The target is an HTH domain protein from Halobacteria.

Target sequence: MSELTRETEREILEILIAESPLGVMEIAKTAERHPITVDQTCARLHEKGYIHSRGRGRYEVTENGVRQI

Starting nanobody, numbered sequentially along the chain: QVQLVESGGGLVQAGDSLRLSCAASGRTFGDVMSGWFRQALGKEREFVAVITLLVGLTYYTDSVKGRFTISRDNAKNTVYLQMNSLKPEDTAVYYCARIGPFARLRSVTPSDADYWGQGTQVTVSS

Here is the predicted structure of the unmutated complex.
């Protein structure tokens, strides 16, 4: 996993720890990242069990996701 | 273990500015935010400002908004509180803290802190 990919994952986890639940557009604005990049990163974090859906398009961090920080 | 050391406190006059520093040493795993709290004589410790260490999101108690600015320099592992337009009501011991991962940015309380500094006195005379 590249340093940039890991950096984006950590940023999203930090944002969700601080502000969840949030959708991709809110996360992208906060992180100053492109929404497509954020959406792809959230899909990977979801697959890993680090975030989970809290309704349509909104995410919340899991206990396992907190441990990644 | 992490050690937090505040510096920059002192005696100033109303209207003056002061910059506090919080240097961290040691390892700070798991904490995603750092904050400043203050305790005036005879009062309980209260939240002042918080910053997320990676992205830099900030939040302030209402009484300091527009006057105080929290920032961080990750290369120096240091968090700052720039205090402008100081008032006598700002007189307190100021503490920095590392905030655990279960606190929300907009509702940080002293019980959310995992580590505390020793504090630095700020006294603002009229």
């Amino acid at each position: 996993m590249s340093e940039l990919t890991r950096e984006t994952e950590r940023e999203i986890l930090e944002i969700l720890i601080a502000e969840s639940p949030l959708g991709v557009m809110e996360i992208a604005k906060t992180a100053e990242r492109h929404p497509i990049t954020v959406d792809q990163t959230c899909a990977r974090l979801h697959e890993k069990g680090y975030i989970h859906s809290r309704g349509r398009g909104r995410y919340e961090v899991t206990e396992n996701g907190v441990r990644q920080i | 273990q992490v050690q937090l050391v505040e510096s920059g406190g002192g005696l100033v006059q109303a209207g003056d500015s002061l910059r506090l520093s919080c240097a961290a040493s040691g390892r700070t795993f798991g904490d995603v935010m750092s904050g400043w709290f203050r305790q005036a004589l005879g009062k309980e410790r209260e939240f002042v400002a918080v910053i997320t260490l990676l992205v830099g999101l900030t939040y302030y108690t209402d009484s300091v908004k527009g006057r105080f600015t929290i920032s961080r320099d990750n290369a120096k592992n240091t968090v700052y509180l720039q205090m402008n337009s100081l008032k006598p009501e700002d007189t307190a011991v100021y503490y920095c803290a590392r905030i655990g991962p279960f606190a929300r940015l907009r509702s940080v309380t002293p019980s959310d802190a995992d580590y505390w500094g020793q504090g630095t006195q700020v006294t603002v005379s009229s």

All structures and binding effects described here are computed predictions, not laboratory measurements.

The first round makes F29S in the binder's CDR1, and predicted binding improves. Neither phenylalanine nor serine keeps a steady contact with the target, so the contacts do not explain the gain, though an effect on loop shape is possible. The S29 design becomes the baseline, the best design so far, on which further mutations are made.

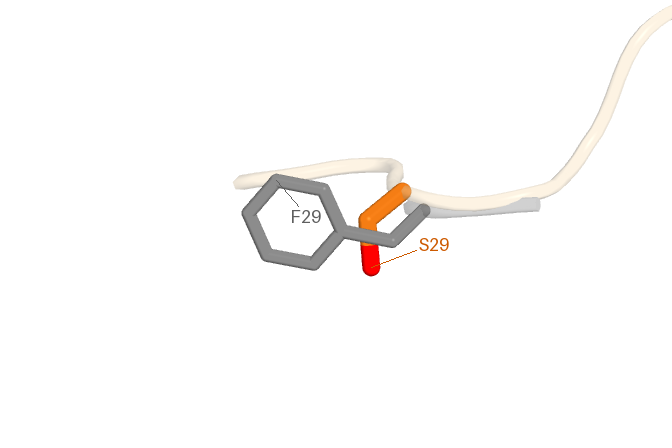
The site of F29S, with no target residue near enough to draw; close-ups show the old side chain in gray, the new one in orange and target residues in blue. Dashes in these pictures mark polar contacts in a single prediction; a bond that most other predictions lack is treated as absent in the text.

The next mutation is L57N, in CDR2, and predicted affinity is maintained. Leucine rests against target T30. Asparagine keeps that contact and adds a hydrogen bond to target E19. The bond may simply offset the cost of exchanging a hydrophobic surface for a polar one that must shed water. The baseline keeps L57.

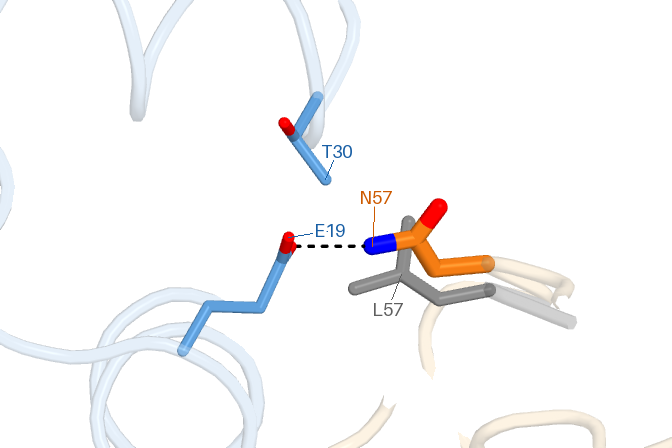
L57N beside target E19 and T30.

Checked in silico, L57M with R104E and L105A in CDR3 looks like a downgrade. Methionine spreads from target T30 onto I15, A18 and E19, and binder Y59 gains a hydrogen bond to E19. However, E104 loses arginine's hydrogen bond to the backbone of target S20, and A105 still touches target A18 but without the backbone hydrogen bond. The CDR3 losses plausibly outweigh the CDR2 gains, although the mutations cannot be judged separately. None is kept.

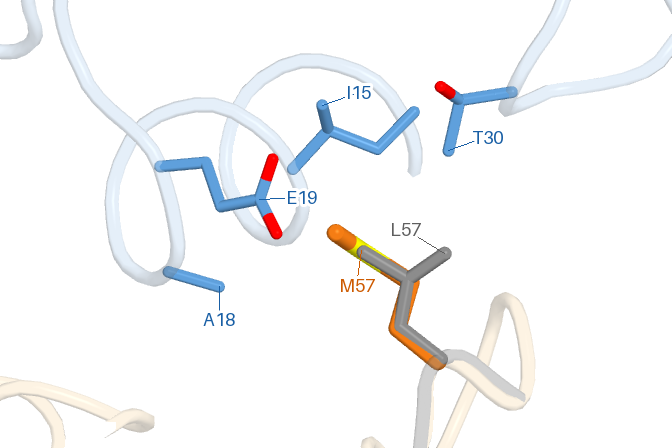
L57M with target I15, A18, E19 and T30.

T52Y, in CDR2, is predicted to make binding much weaker. Threonine lies against target E14 and hydrogen-bonds to it, whereas the tyrosine variant has no reliable binding geometry. Both residues carry a hydroxyl, but tyrosine holds it at the far end of a bulky ring, which probably cannot fit where threonine does. T52 stays.

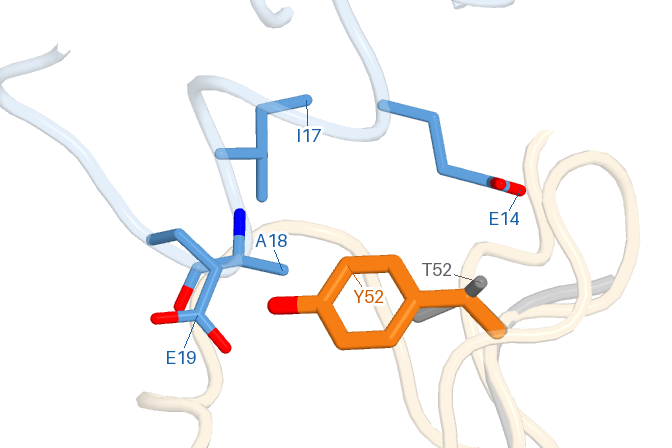
T52Y laid onto the earlier design's pose, with target E14, I17, A18 and E19.

For the L54H variant, also in CDR2, we would expect binding far weaker than the baseline's. Leucine sits against target R10 and E14 while its backbone hydrogen-bonds to E14. With histidine, the complex cannot be modelled with confidence. Charged residues have hydrocarbon stems, and a polar ring may cover these less well than leucine does. The mutation is dropped.

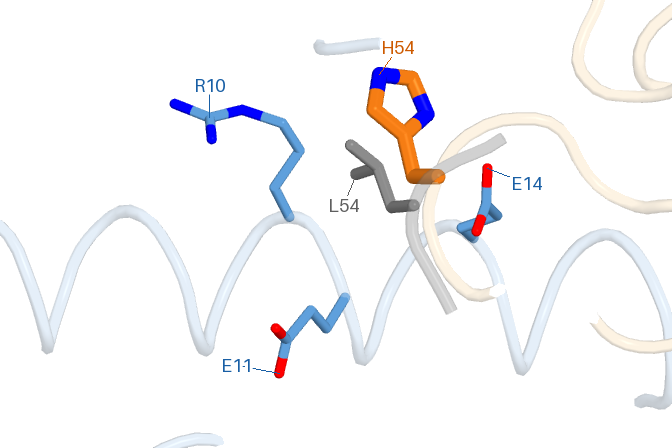
L54H with target R10, E11 and E14.

Against the target, the CDR3 variant P101I is predicted to perform worse than the baseline. Proline and isoleucine both lean on target V66, a natural partner for a nonpolar side chain, so the contacts offer no explanation. Extra bulk or a change in loop shape could be responsible. The baseline retains proline.

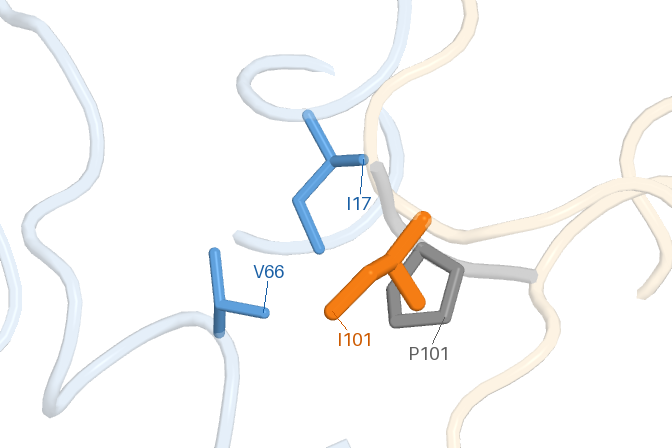
P101I with target I17 and V66.

Modelled binding deteriorates after L57A. Where leucine makes solid contact with target T30, alanine only grazes it. Asparagine was tolerated here, which suggests that the position needs enough reach to meet the target more than it needs to be hydrophobic. Alanine is not adopted.

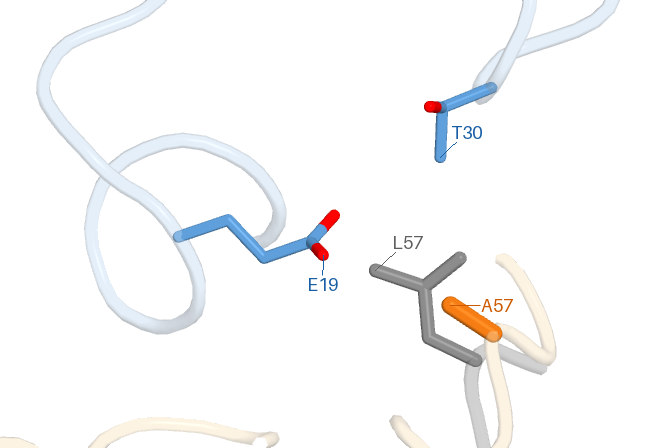
L57A near target E19 and T30.

The next round combines G30M and V32T in CDR1 with V55G in CDR2, and predicted affinity worsens sharply. In the baseline, G30 brushes target I69, V32 contacts target I17 and I69, and V55 lies on target E11 and I15 with its backbone bonded to E14. The variant has no dependable placement on the target. Making one valine polar and removing the other's side chain could each weaken hydrophobic contact, but no single cause is isolated. All three are discarded.

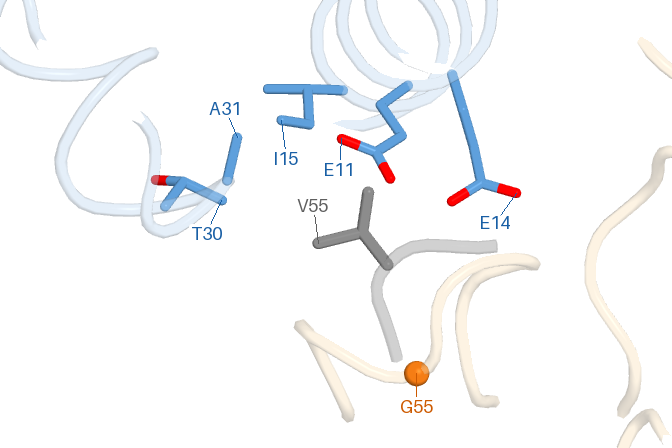
V55G laid onto the earlier design's pose, with target E11, E14, I15, T30 and A31.

In silico, L54P looks like a major downgrade. Leucine's contacts with target R10 and E14 give way to a complex too uncertain to interpret. Proline has no backbone NH to donate to a carboxylate, and its ring restricts the chain, so it probably disrupts the way this loop bonds to E14. Leucine remains.

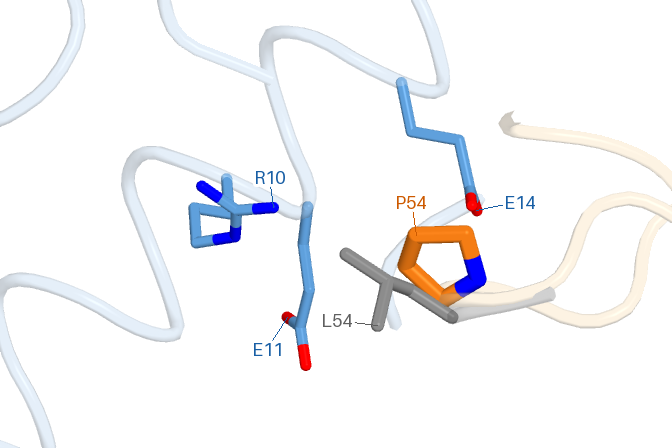
L54P laid onto the earlier design's pose, with target R10, E11 and E14.

G56L, in CDR2, makes predicted binding weaker. Both residues have only glancing contact with target E14, so the added side chain gains nothing at the interface. The loss is not evident from the contacts, but a large residue may strain this part of the loop. The baseline keeps glycine.

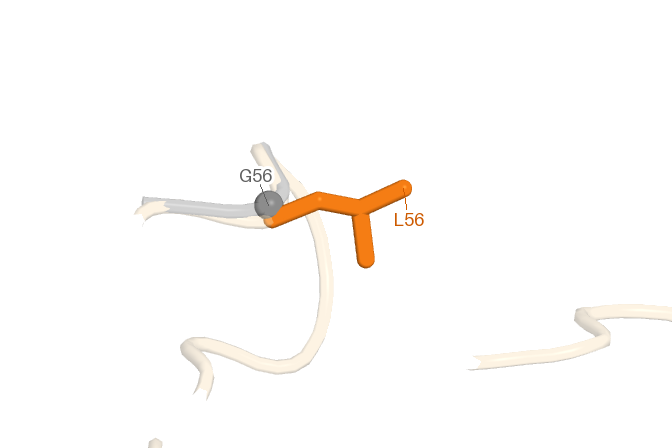
The site of G56L, with no target residue near enough to draw.

For R104H, we would expect weaker binding than the baseline's. Arginine hydrogen-bonds to the backbone of target S20, in a loop just past a helix. Histidine bonds instead to the backbone of A18, within that helix. Exposed carbonyls at a helix end favor positive charge, so the shorter, mostly neutral histidine may be a poorer partner. It is not kept.

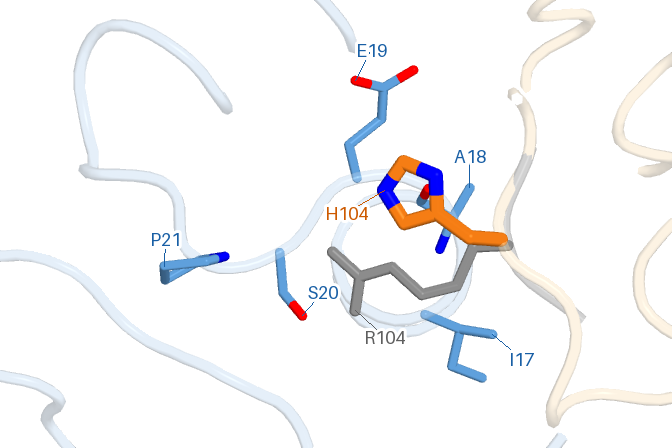
R104H with target I17, A18, E19, S20 and P21.

The L54I variant is computed to perform better against the target than the baseline. Isoleucine preserves the contacts with target R10 and E14 and the backbone hydrogen bond, and also reaches target E11 and I69. It is the same size as leucine but branches nearer the backbone, which appears to fit this surface better. Unlike histidine or proline, it retains both the aliphatic character and the backbone NH. I54 joins the baseline.

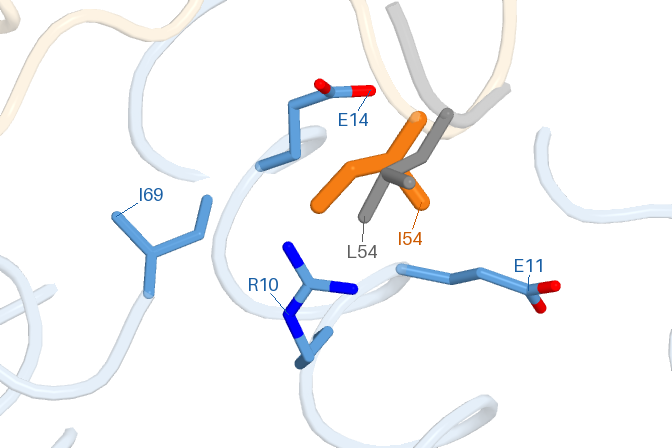
L54I with target R10, E11, E14 and I69.

Predicted binding improves after D31F in CDR1 is combined with A103G and R104K in CDR3. F31 lightly touches target I69, where aspartate had no lasting contact, although binder V32 loses its own contact with I69. Position 103 only skims target I17, before and after. K104 moves the hydrogen bond from the backbone of target S20 to that of I17, keeping a positive charge near the helix end. That chemistry is sensible, but the gain belongs to the set, and all three are carried forward.

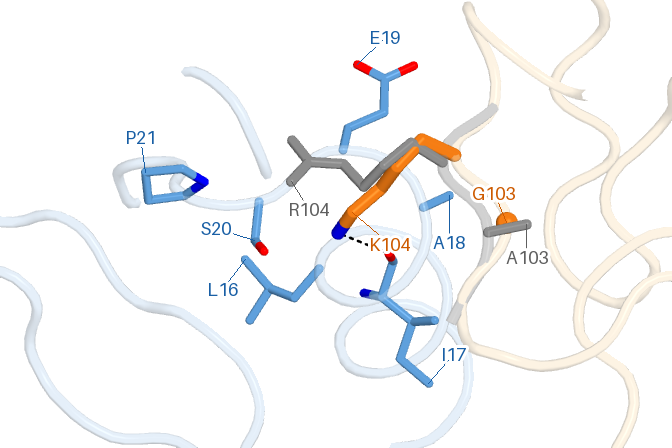
R104K and A103G with target L16, I17, A18, E19, S20 and P21.

Next come G30L, L53K and R106K, one in each CDR, and predicted affinity falls steeply. L30 makes fuller contact with target I69 than glycine does. K53 keeps the backbone hydrogen bond to target E14 but brings a positive charge close to target R10. K106 hardly reaches target E19, with which arginine forms a salt bridge. Repulsion and the lost bridge are both plausible causes, and this round cannot separate them. The baseline is unchanged.

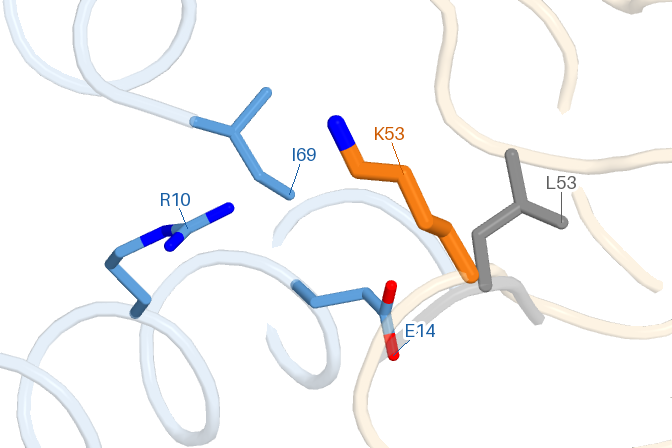
L53K with target R10, E14 and I69.

Checked in silico, V32A, L57I and L105Y together look like a severe downgrade. In the baseline, V32 contacts target I17, L57 contacts target T30, and L105 lies against target E19 while bonding backbone to backbone with A18. No trustworthy arrangement emerges for the variant. Alanine may be too small, tyrosine too large or isoleucine the wrong shape, but the individual effects are unknown. The set is discarded.

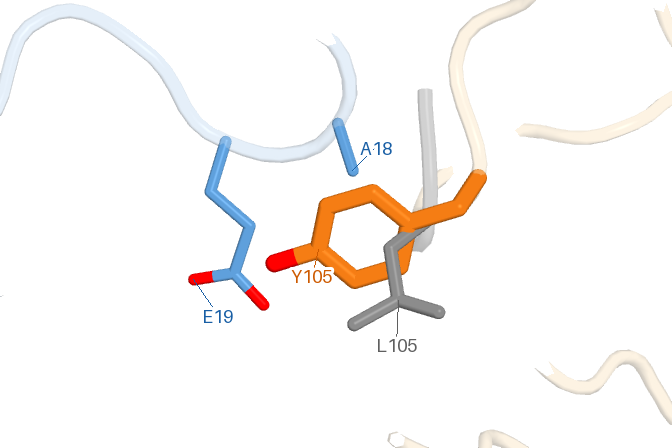
L105Y laid onto the earlier design's pose, with target A18 and E19.

Together, L57K, P101V and L105I are predicted to make binding stronger. Lysine keeps the contact with target T30 and extends along target E19 to form a salt bridge, while binder V55 also gains contact with T30. V101 stays against target V66, and I105 preserves both the backbone bond to target A18 and the contact with E19. The salt bridge is an attractive explanation, since lysine offers both reach and a complementary charge, but it is not tested alone. All three enter the baseline.

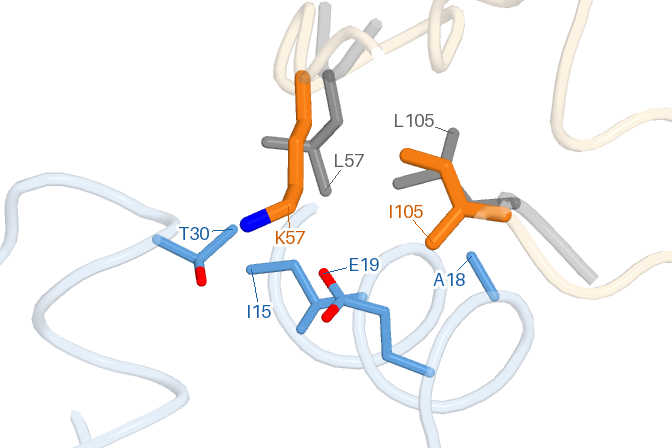
L57K and L105I with target I15, A18, E19 and T30.

For the G56A variant, we would expect binding on par with the baseline's. Alanine, like glycine, makes only marginal contact with target E14. Taken with the earlier leucine result, this suggests that the position accepts a methyl group more readily than a large side chain. G56 stays.

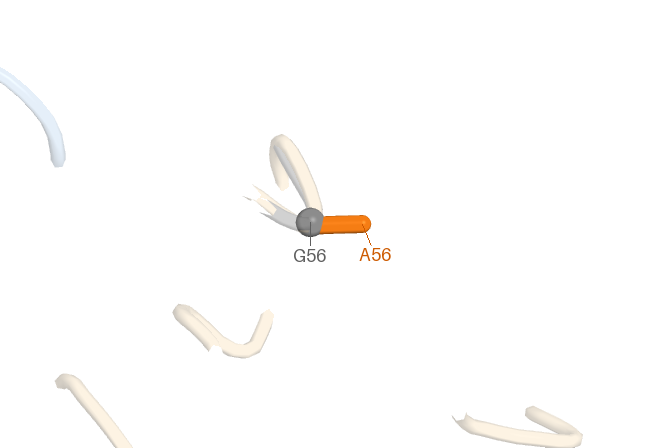
The site of G56A, with no target residue near enough to draw.

Against the target, a variant with I54E, V101H and K104M is predicted to perform far worse than the baseline. Beforehand, I54 lies against target R10, E11 and E14, V101 meets target V66, and K104 bonds to the backbone of target I17. Afterward, the binder cannot be placed with any certainty. Glutamate would face two acidic residues, histidine would put a polar ring against valine, and methionine cannot donate lysine's hydrogen bond. Any of these could contribute, and none is kept.

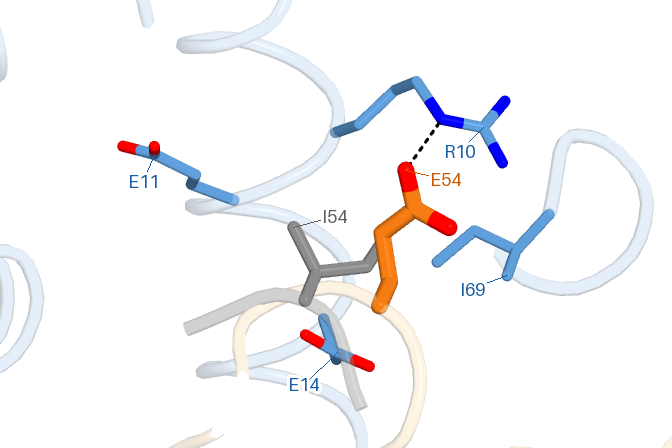
I54E with target R10, E11, E14 and I69.

The best design overall carries F29S, D31F, L54I, L57K, P101V, A103G, R104K and L105I. It is predicted to bind far better than the starting nanobody, and its modelled interface is moderately confident.

Final sequence: QVQLVESGGGLVQAGDSLRLSCAASGRTSGFVMSGWFRQALGKEREFVAVITLIVGKTYYTDSVKGRFTISRDNAKNTVYLQMNSLKPEDTAVYYCARIGVFGKIRSVTPSDADYWGQGTQVTVSS

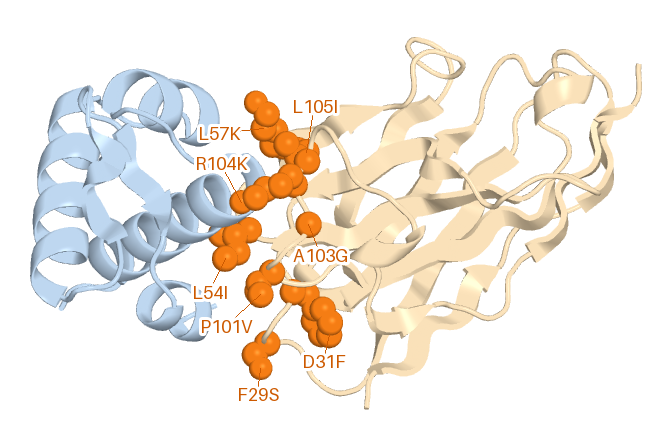
The final complex, with the target in pale blue, the binder in pale orange and side chains that differ from the start as orange spheres.

The predictions favor a binder that grips the target helix running from R10 to E19, with CDR2 gathered around target E14. Binder T52 hydrogen-bonds to that glutamate, as do the backbones of L53, I54 and V55. Position 52 appears to need a small hydroxyl side chain, and position 54 an aliphatic one, with isoleucine the best of those tried. Valine at 55 covers target E11, I15 and T30, and position 56 should stay small. Position 57 favors enough length to reach target T30, and the best design uses lysine there to pair with target E19 as well.

In CDR3, the favored design has a positively charged donor at 104 for the backbone at the helix end, an aliphatic residue at 105 whose backbone bonds to target A18, and a compact nonpolar residue at 101 against target V66. In CDR1, V32 covers target I17 and the G30 backbone bonds to target I69. These preferences, like that for lysine at 57, rest largely on combined mutations and are less certain.

The predictions argue against tyrosine at 52, histidine or proline at 54, leucine at 56, alanine at 57, isoleucine at 101 and histidine at 104. More tentatively, they discourage shrinking the valines at 32 and 55, placing a positive charge at 53 beside target R10, or placing a negative one at 54 beside target E11 and E14.